Editing a minibinder against 2-aminoethylphosphonate cytidylyltransferase

The target is 2-aminoethylphosphonate cytidylyltransferase from the Terrabacteria group, possibly a single domain of it: MACVKGSNAEKTNAIIMAAGLGTRMAPLTKTTPKPLISVNGTPMIETVINALVTAGVERISVVVGYLKEQFCYLEERYPAVVLVENTEYLEKNNISSIYAAVDVLEQGATFICEADLVISDEHIFQPRPSRSCYFGRKFSGHTGDWVFDLDDSGKIVRIGKGGSDTYAMVGLSYFSAPDAKRLARFMHDAYKETGHEQLFWDDVVNNHIAELDLSIHPVEAQQIAELDSVAELAAFDHGYVYLLRS

The starting binder has 74 residues: MTREERYKRAAEIFALRFAEFVDDYGDEFSDEELREAFNFWVDVYIKEKGIDSEEFKKFMTDKAFELLFKLYNQ

Folding the sequences together gives this model.
């Protein structure tokens, strides 16, 4: 059995993808980037940053694009935060946000996070994962959303849309230092191919799923929520009910 | 690649991304709301890239109507 050197005992970094347009929330997002919309008094991205800081992450790369100037205060408020610009966010899917920060993956173990989450459990990243994982919420029935298929050992063998009675994607993941370096290589290779512009970064992971050692880190609904529409926002924070049209 | 070719390629890529949005979420929106969303995307693109061209905006807007027609006419 080979000894794993450089496991999660070394420094762990994070990438937060905050470049998107937030089109499904367009009334609010015409003037405010979605990650900076406050939910119950706290900007969504700050719930993610606070959880990472609580977990001891000292370098958090926030990848910005749409209304990027509004994120500058984060570097002043959070010593761990560094802004990284995604100049391709209008032409490419979120593969471009991970690519903009691909150097982070080459430097060690990495959390990869969406920015438009409400993390209610500040300890959600603890204990630090011992192997690569996606955070997932167990569900019953069928969904058309992103899910994971697992083999008998609990290893992820598929990431994709549509499934039943499994784990759904919640927008958080962790890559061990070896897997982060593999992912960086896969991202570079993907960027060489025509059509990469339309890929989610999760598609790159799925295309190489057999070369990665990914498991599920289970979470519960009360720990985290992803808000993708004004209706979902208003259900979570009633101060936004006025945006719902009859 | 010429400037005109870059405009056309950018418009095609942008339109494809909007078509994917419509495929995923179009049922949540009226046709007018979808047109407003596409115009929002175009306005952001123009502002971010420093494009000062009514021709580009008209091309992108006309492309959105073409995509909506294809998606909603069987």

The site is mostly loops. It includes the target's Leu21, Thr23 and Arg24, Tyr66, and the stretch from Thr87 to Asn93, along with Lys161 on a strand and Gln198 in a helix. The binder meets it mainly with two helices. All structures and outcomes here are computed predictions, not laboratory measurements. Each trial edits the working design, the best version so far.

1. What does E20D+D24E+K49M do? Result: It is expected to hurt. In the second helix, binder Lys49 has a salt bridge to target Glu91 and a hydrogen bond to the Thr87 backbone, while methionine only rests against Glu91. In the first helix, Asp20 grazes target Lys161 instead of Gln198, and Glu24 trades the Lys161 salt bridge for one with Arg24, close to the like-charged Asp145. The pose also shifts, so blame is hard to assign.

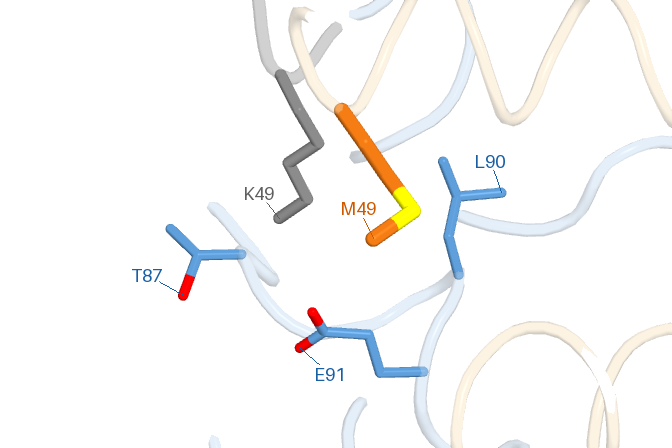
K49M beside target Thr87, Leu90 and Glu91, with the old side chain gray, the new one orange and target residues blue. Only one of the repeated predictions is pictured each time, with dashes for its possible hydrogen bonds; the description keeps to bonds found in a majority of the models.

2. How does Y45M fare? Result: Expect it to hurt badly. Binder Tyr45, in the second helix, lies against target Leu90 and Glu91 and hydrogen-bonds to the latter. With methionine, no reliable binding pose emerges, probably because it offers neither the broad ring nor the hydroxyl.

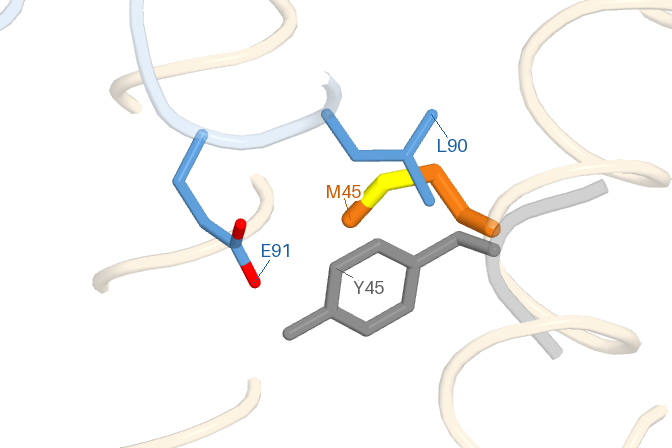
Y45M beside target Leu90 and Glu91.

3. What comes of L16R+E48Y? Result: The pair is expected to help and joins the working design. Binder Leu16 only brushes target Gln198, whereas arginine reaches the Glu91 backbone with a hydrogen bond. Binder Glu48 gives up its salt bridge to target Lys68 and contacts with Tyr89 and Leu90, and tyrosine settles against Tyr66 and hydrogen-bonds to the Leu67 backbone. Either edit could be responsible.

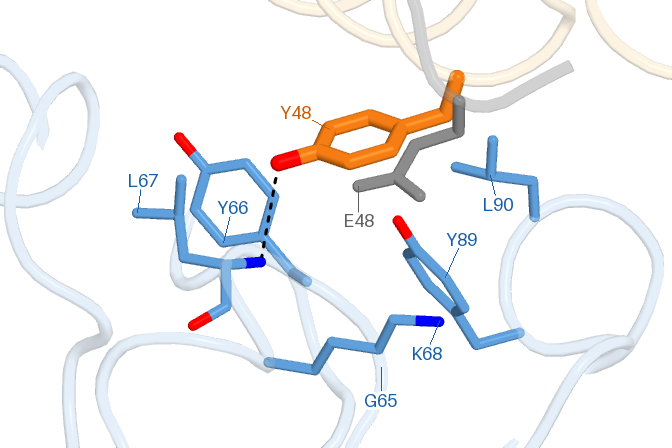
E48Y among target Tyr66, Leu67, Lys68, Tyr89 and Leu90.

4. What happens with R17M? Result: It is expected to hurt severely, leaving the binder's placement uncertain. Arg17, in the first helix, lies along target Glu91 and Lys92 and hydrogen-bonds to the Lys92 backbone. Methionine cannot donate that bond, which may remove an anchor this design needs.

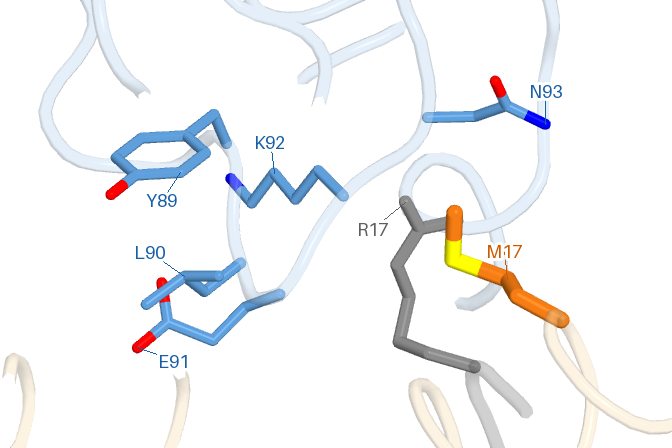
R17M beside the target loop from Tyr89 to Asn93.

5. And R17M+E20Q+Y25H? Result: This combination is expected to help, and all three edits carry forward. Binder Met17 keeps the contact with target Glu91 and Lys92, and His25 sits against target Arg24 as tyrosine did. Binder Glu20 merely leans on target Gln198, but glutamine hydrogen-bonds to both its side chain and its backbone. That new anchor may be why methionine is now tolerated.

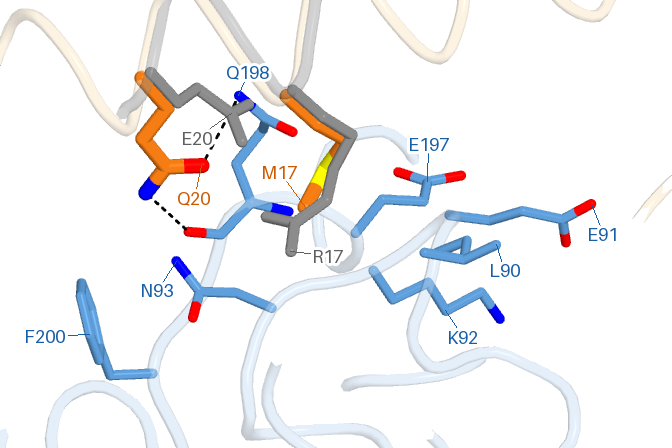
R17M and E20Q near target Glu91, Lys92, Asn93 and Gln198.

6. What is the effect of Q20Y? Result: The edit is expected to hurt a great deal, and no dependable pose is found. A bulky, rigid ring probably cannot reproduce the hydrogen bonds between binder Gln20 and target Gln198.

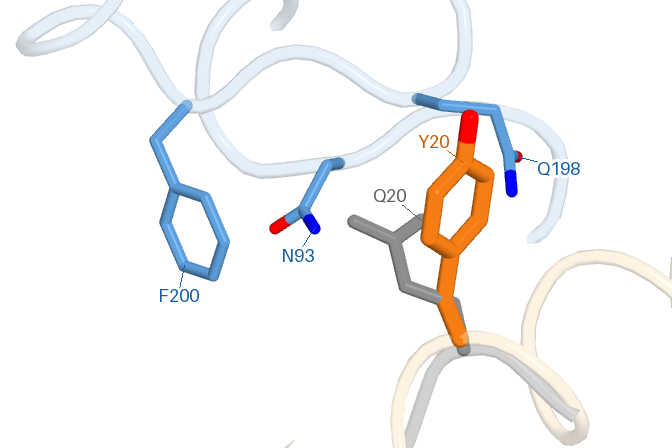
Q20Y, laid onto the earlier pose, near target Asn93, Gln198 and Phe200.

7. Where does E28Q+Y45Q lead? Result: It is expected to hurt heavily, with no trustworthy pose. Neutralizing binder Glu28 rules out its salt bridge to target Arg24, and Tyr45 loses the ring that covers target Leu90. The second change echoes trial 2, though either could matter.

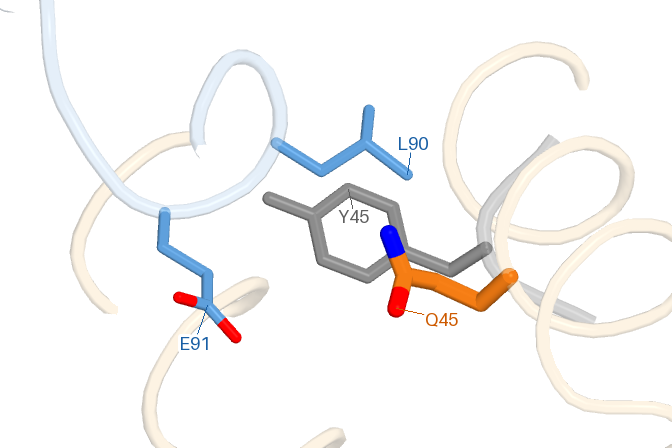
Y45Q, laid onto the earlier pose, beside target Leu90 and Glu91.

8. How about I13N+D24F+F40Q? Result: Together they are expected to hurt badly, and the pose becomes unreliable. Binder Ile13 touches target Glu91, Asp24 pairs with target Lys161, and Phe40 nestles among target Leu21, Thr23, Thr29, Lys30 and Tyr66. Two hydrophobic side chains turn polar and a charge disappears, so there are several plausible causes.

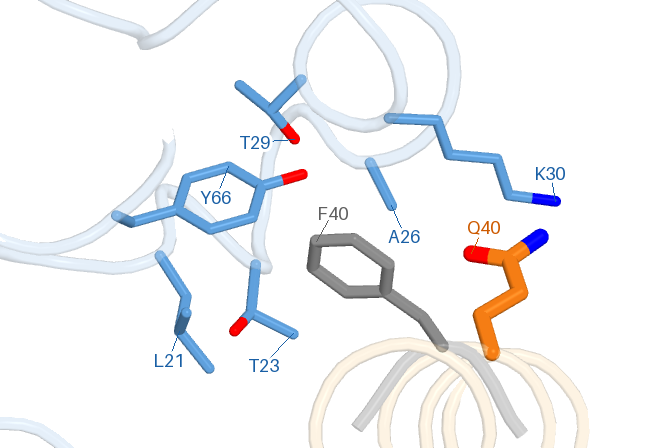
F40Q, laid onto the earlier pose, among target Leu21, Thr23, Thr29, Lys30 and Tyr66.

9. What does M17K+F29E bring? Result: These edits are expected to hurt. Binder Lys17 adds hydrogen bonds to the backbone of target Tyr89 and Lys92, and the binder's loop residue 29 swaps ring contact with target Arg24 for a salt bridge. However, binder Gln20 loses a hydrogen bond to target Gln198, and Glu28 ends up near the target's negative Asp145. Those costs may outweigh the new bonds.

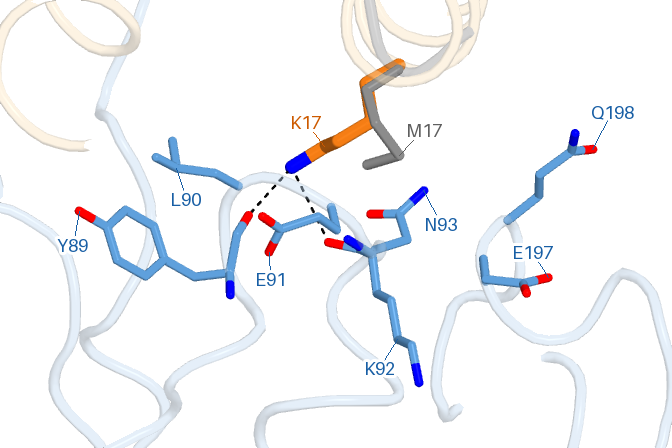
M17K near target Tyr89, Leu90, Glu91 and Lys92.

10. What follows from Q20E? Result: It is expected to hurt greatly, leaving no convincing pose. Unlike glutamine, charged glutamate cannot donate a side-chain hydrogen bond to the backbone of target Gln198. Earlier designs manage with Glu20, but they have Arg17. Together with trial 4, this suggests that binder Met17 depends on Gln20, and that His25 alone cannot compensate.

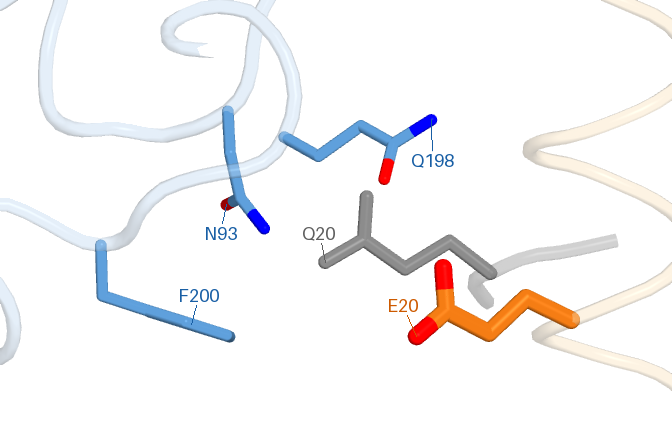
Q20E near target Asn93, Gln198 and Phe200.

11. How does M17H+H25W+F40E turn out? Result: Expect it to hurt severely, with no firm placement. The edits alter the binder's contacts with target Glu91 and Lys92 at position 17 and with Arg24 at position 25. They also put a charge where Phe40 meets target Leu21 and Tyr66, a likely but unproven culprit.

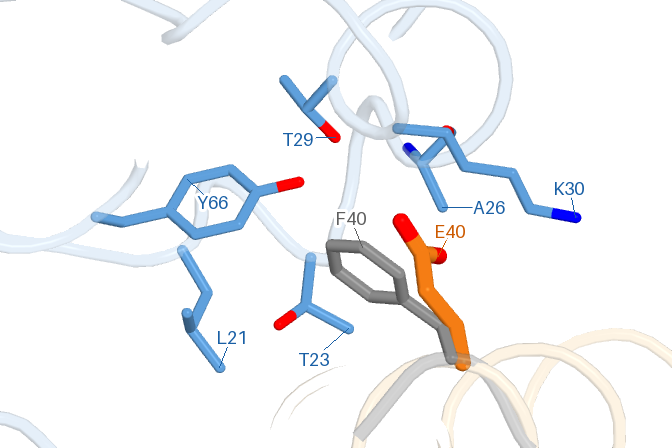
F40E, laid onto the earlier pose, among target Leu21, Thr23, Lys30 and Tyr66.

12. What about I13Y+S30Q? Result: The pair is expected to hurt badly, and no reliable pose is predicted. Binder Ile13 rests against target Glu91, while Ser30, in the binder's loop, has no lasting target contact. Tyrosine may crowd the Glu91 loop, although an effect of the other edit cannot be excluded.

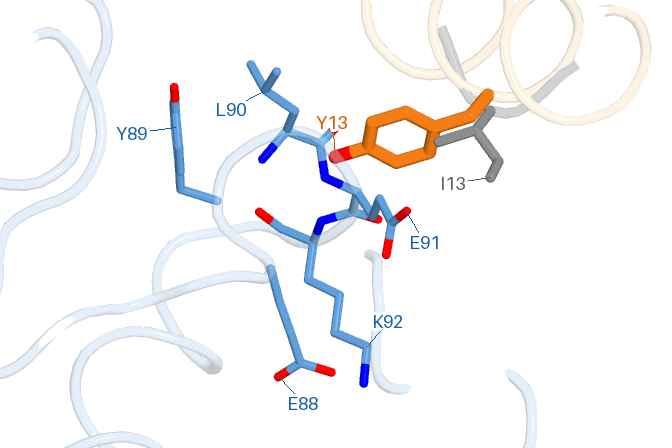
I13Y, laid onto the earlier pose, beside the target loop from Glu88 to Lys92.

13. What does W41N do? Result: It is expected to help and enters the working design. In the second helix, Trp41 touches target Leu21 and hydrogen-bonds to Thr23. The much smaller asparagine keeps only the hydrogen bond. Elsewhere, binder Met17 reaches target Asn93 and Tyr45 regains its bond to Glu91, while some contact with Leu90 is lost. Removing bulk may let the helices seat better.

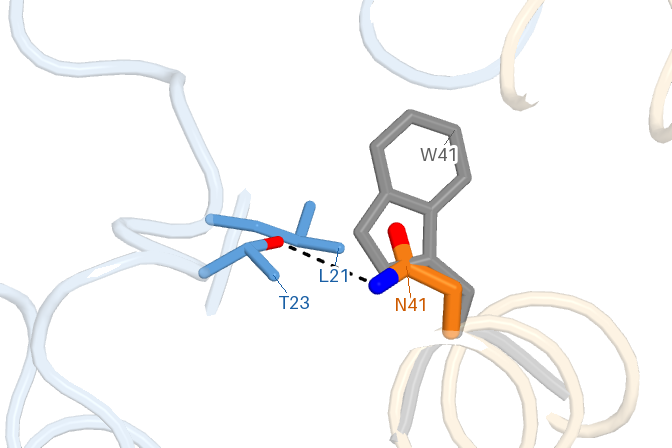
W41N beside target Leu21 and Thr23.

14. How does A37M+Y45M fare? Result: It is expected to hurt considerably. Binder Ala37, in the second helix, only skims target Thr23, while methionine presses against Thr23 and Arg24. Met45 keeps target Leu90 but loses Glu91, hydrogen bond included, and binder Arg16 and Gln20 lose packing against target Gln198. The losses at position 45 fit trial 2.

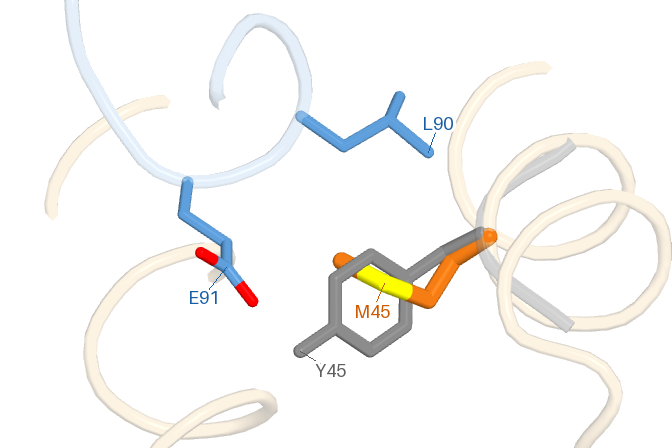
Y45M next to target Leu90 and Glu91.

15. And R3K+A37M? Result: This pair is expected to hurt a lot. Binder position 3 has no persistent target contact as either arginine or lysine. Met37 again meets target Thr23 and Arg24, while binder Tyr48 loses packing against Thr87 and Glu91. The extra bulk may nudge the helix, but the contacts hardly explain so large a drop.

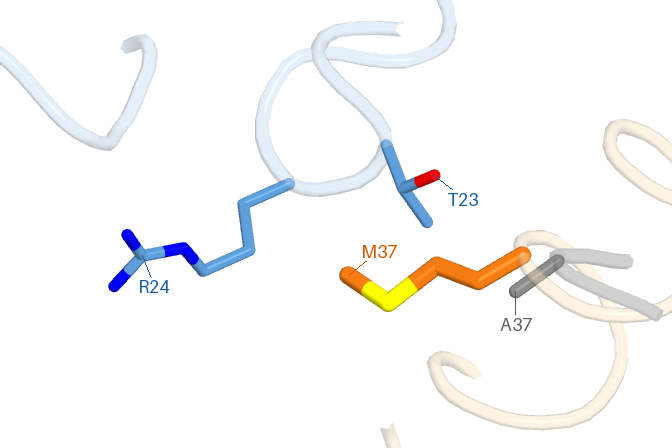
A37M beside target Thr23 and Arg24.

16. What comes of V44A? Result: It is expected to hurt severely, and the pose becomes uncertain. Binder Val44, in the second helix, fits against target Leu21 and Tyr66. Alanine is probably too short to fill that hydrophobic space.

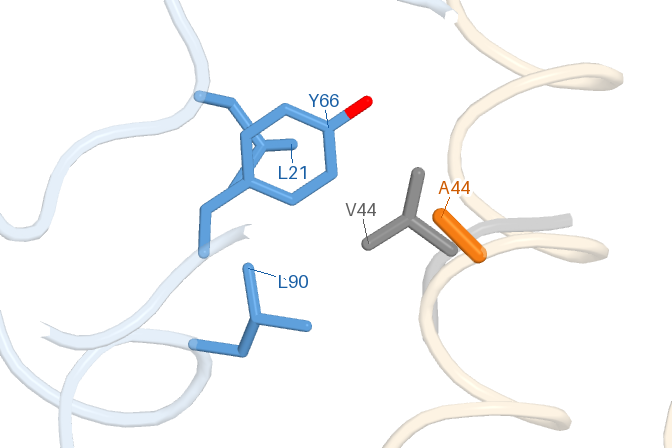
V44A, laid onto the earlier pose, near target Leu21, Tyr66 and Leu90.

The best design is the one from trial 13, carrying L16R+R17M+E20Q+Y25H+W41N+E48Y. It is predicted to be a large improvement on the start, with a confidently modelled interface. Its sequence is: MTREERYKRAAEIFARMFAQFVDDHGDEFSDEELREAFNFNVDVYIKYKGIDSEEFKKFMTDKAFELLFKLYNQ

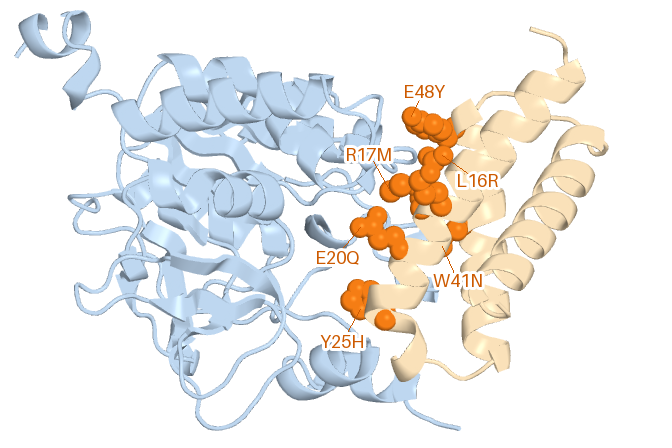
The final complex, with the target pale blue, the binder pale orange and the side chains that differ from the start as orange spheres.

So what does this target want? On the binder's second helix, the predictions favor hydrophobic Val44 and Phe40 against target Leu21 and Tyr66, though Phe40 is never changed alone. They favor tyrosine at 45, offering a ring to target Leu90 and a hydroxyl to Glu91, and a small hydrogen-bonding residue at 41 for Thr23. In the final model, binder Tyr48 lies along the target loop from Thr87 to Glu91.

On the first helix, they favor glutamine at 20, hydrogen-bonding to target Gln198 and Asn93, with Met17 against Glu91 to Asn93. Binder Arg16 also meets Gln198, Ile13 touches Glu91, and the rings of Phe21, His25 and loop residue Phe29 gather at target Arg24. Salt bridges join binder Asp24, Glu28 and Lys49 to target Lys161, Arg24 and Glu91 respectively, though none is tested alone.

The predictions argue against shrinking Val44, replacing Tyr45, or pairing Met17 with glutamate or tyrosine at 20. Less directly, they discourage polar residues at 40, added bulk at 37 and acidic side chains close to target Asp145.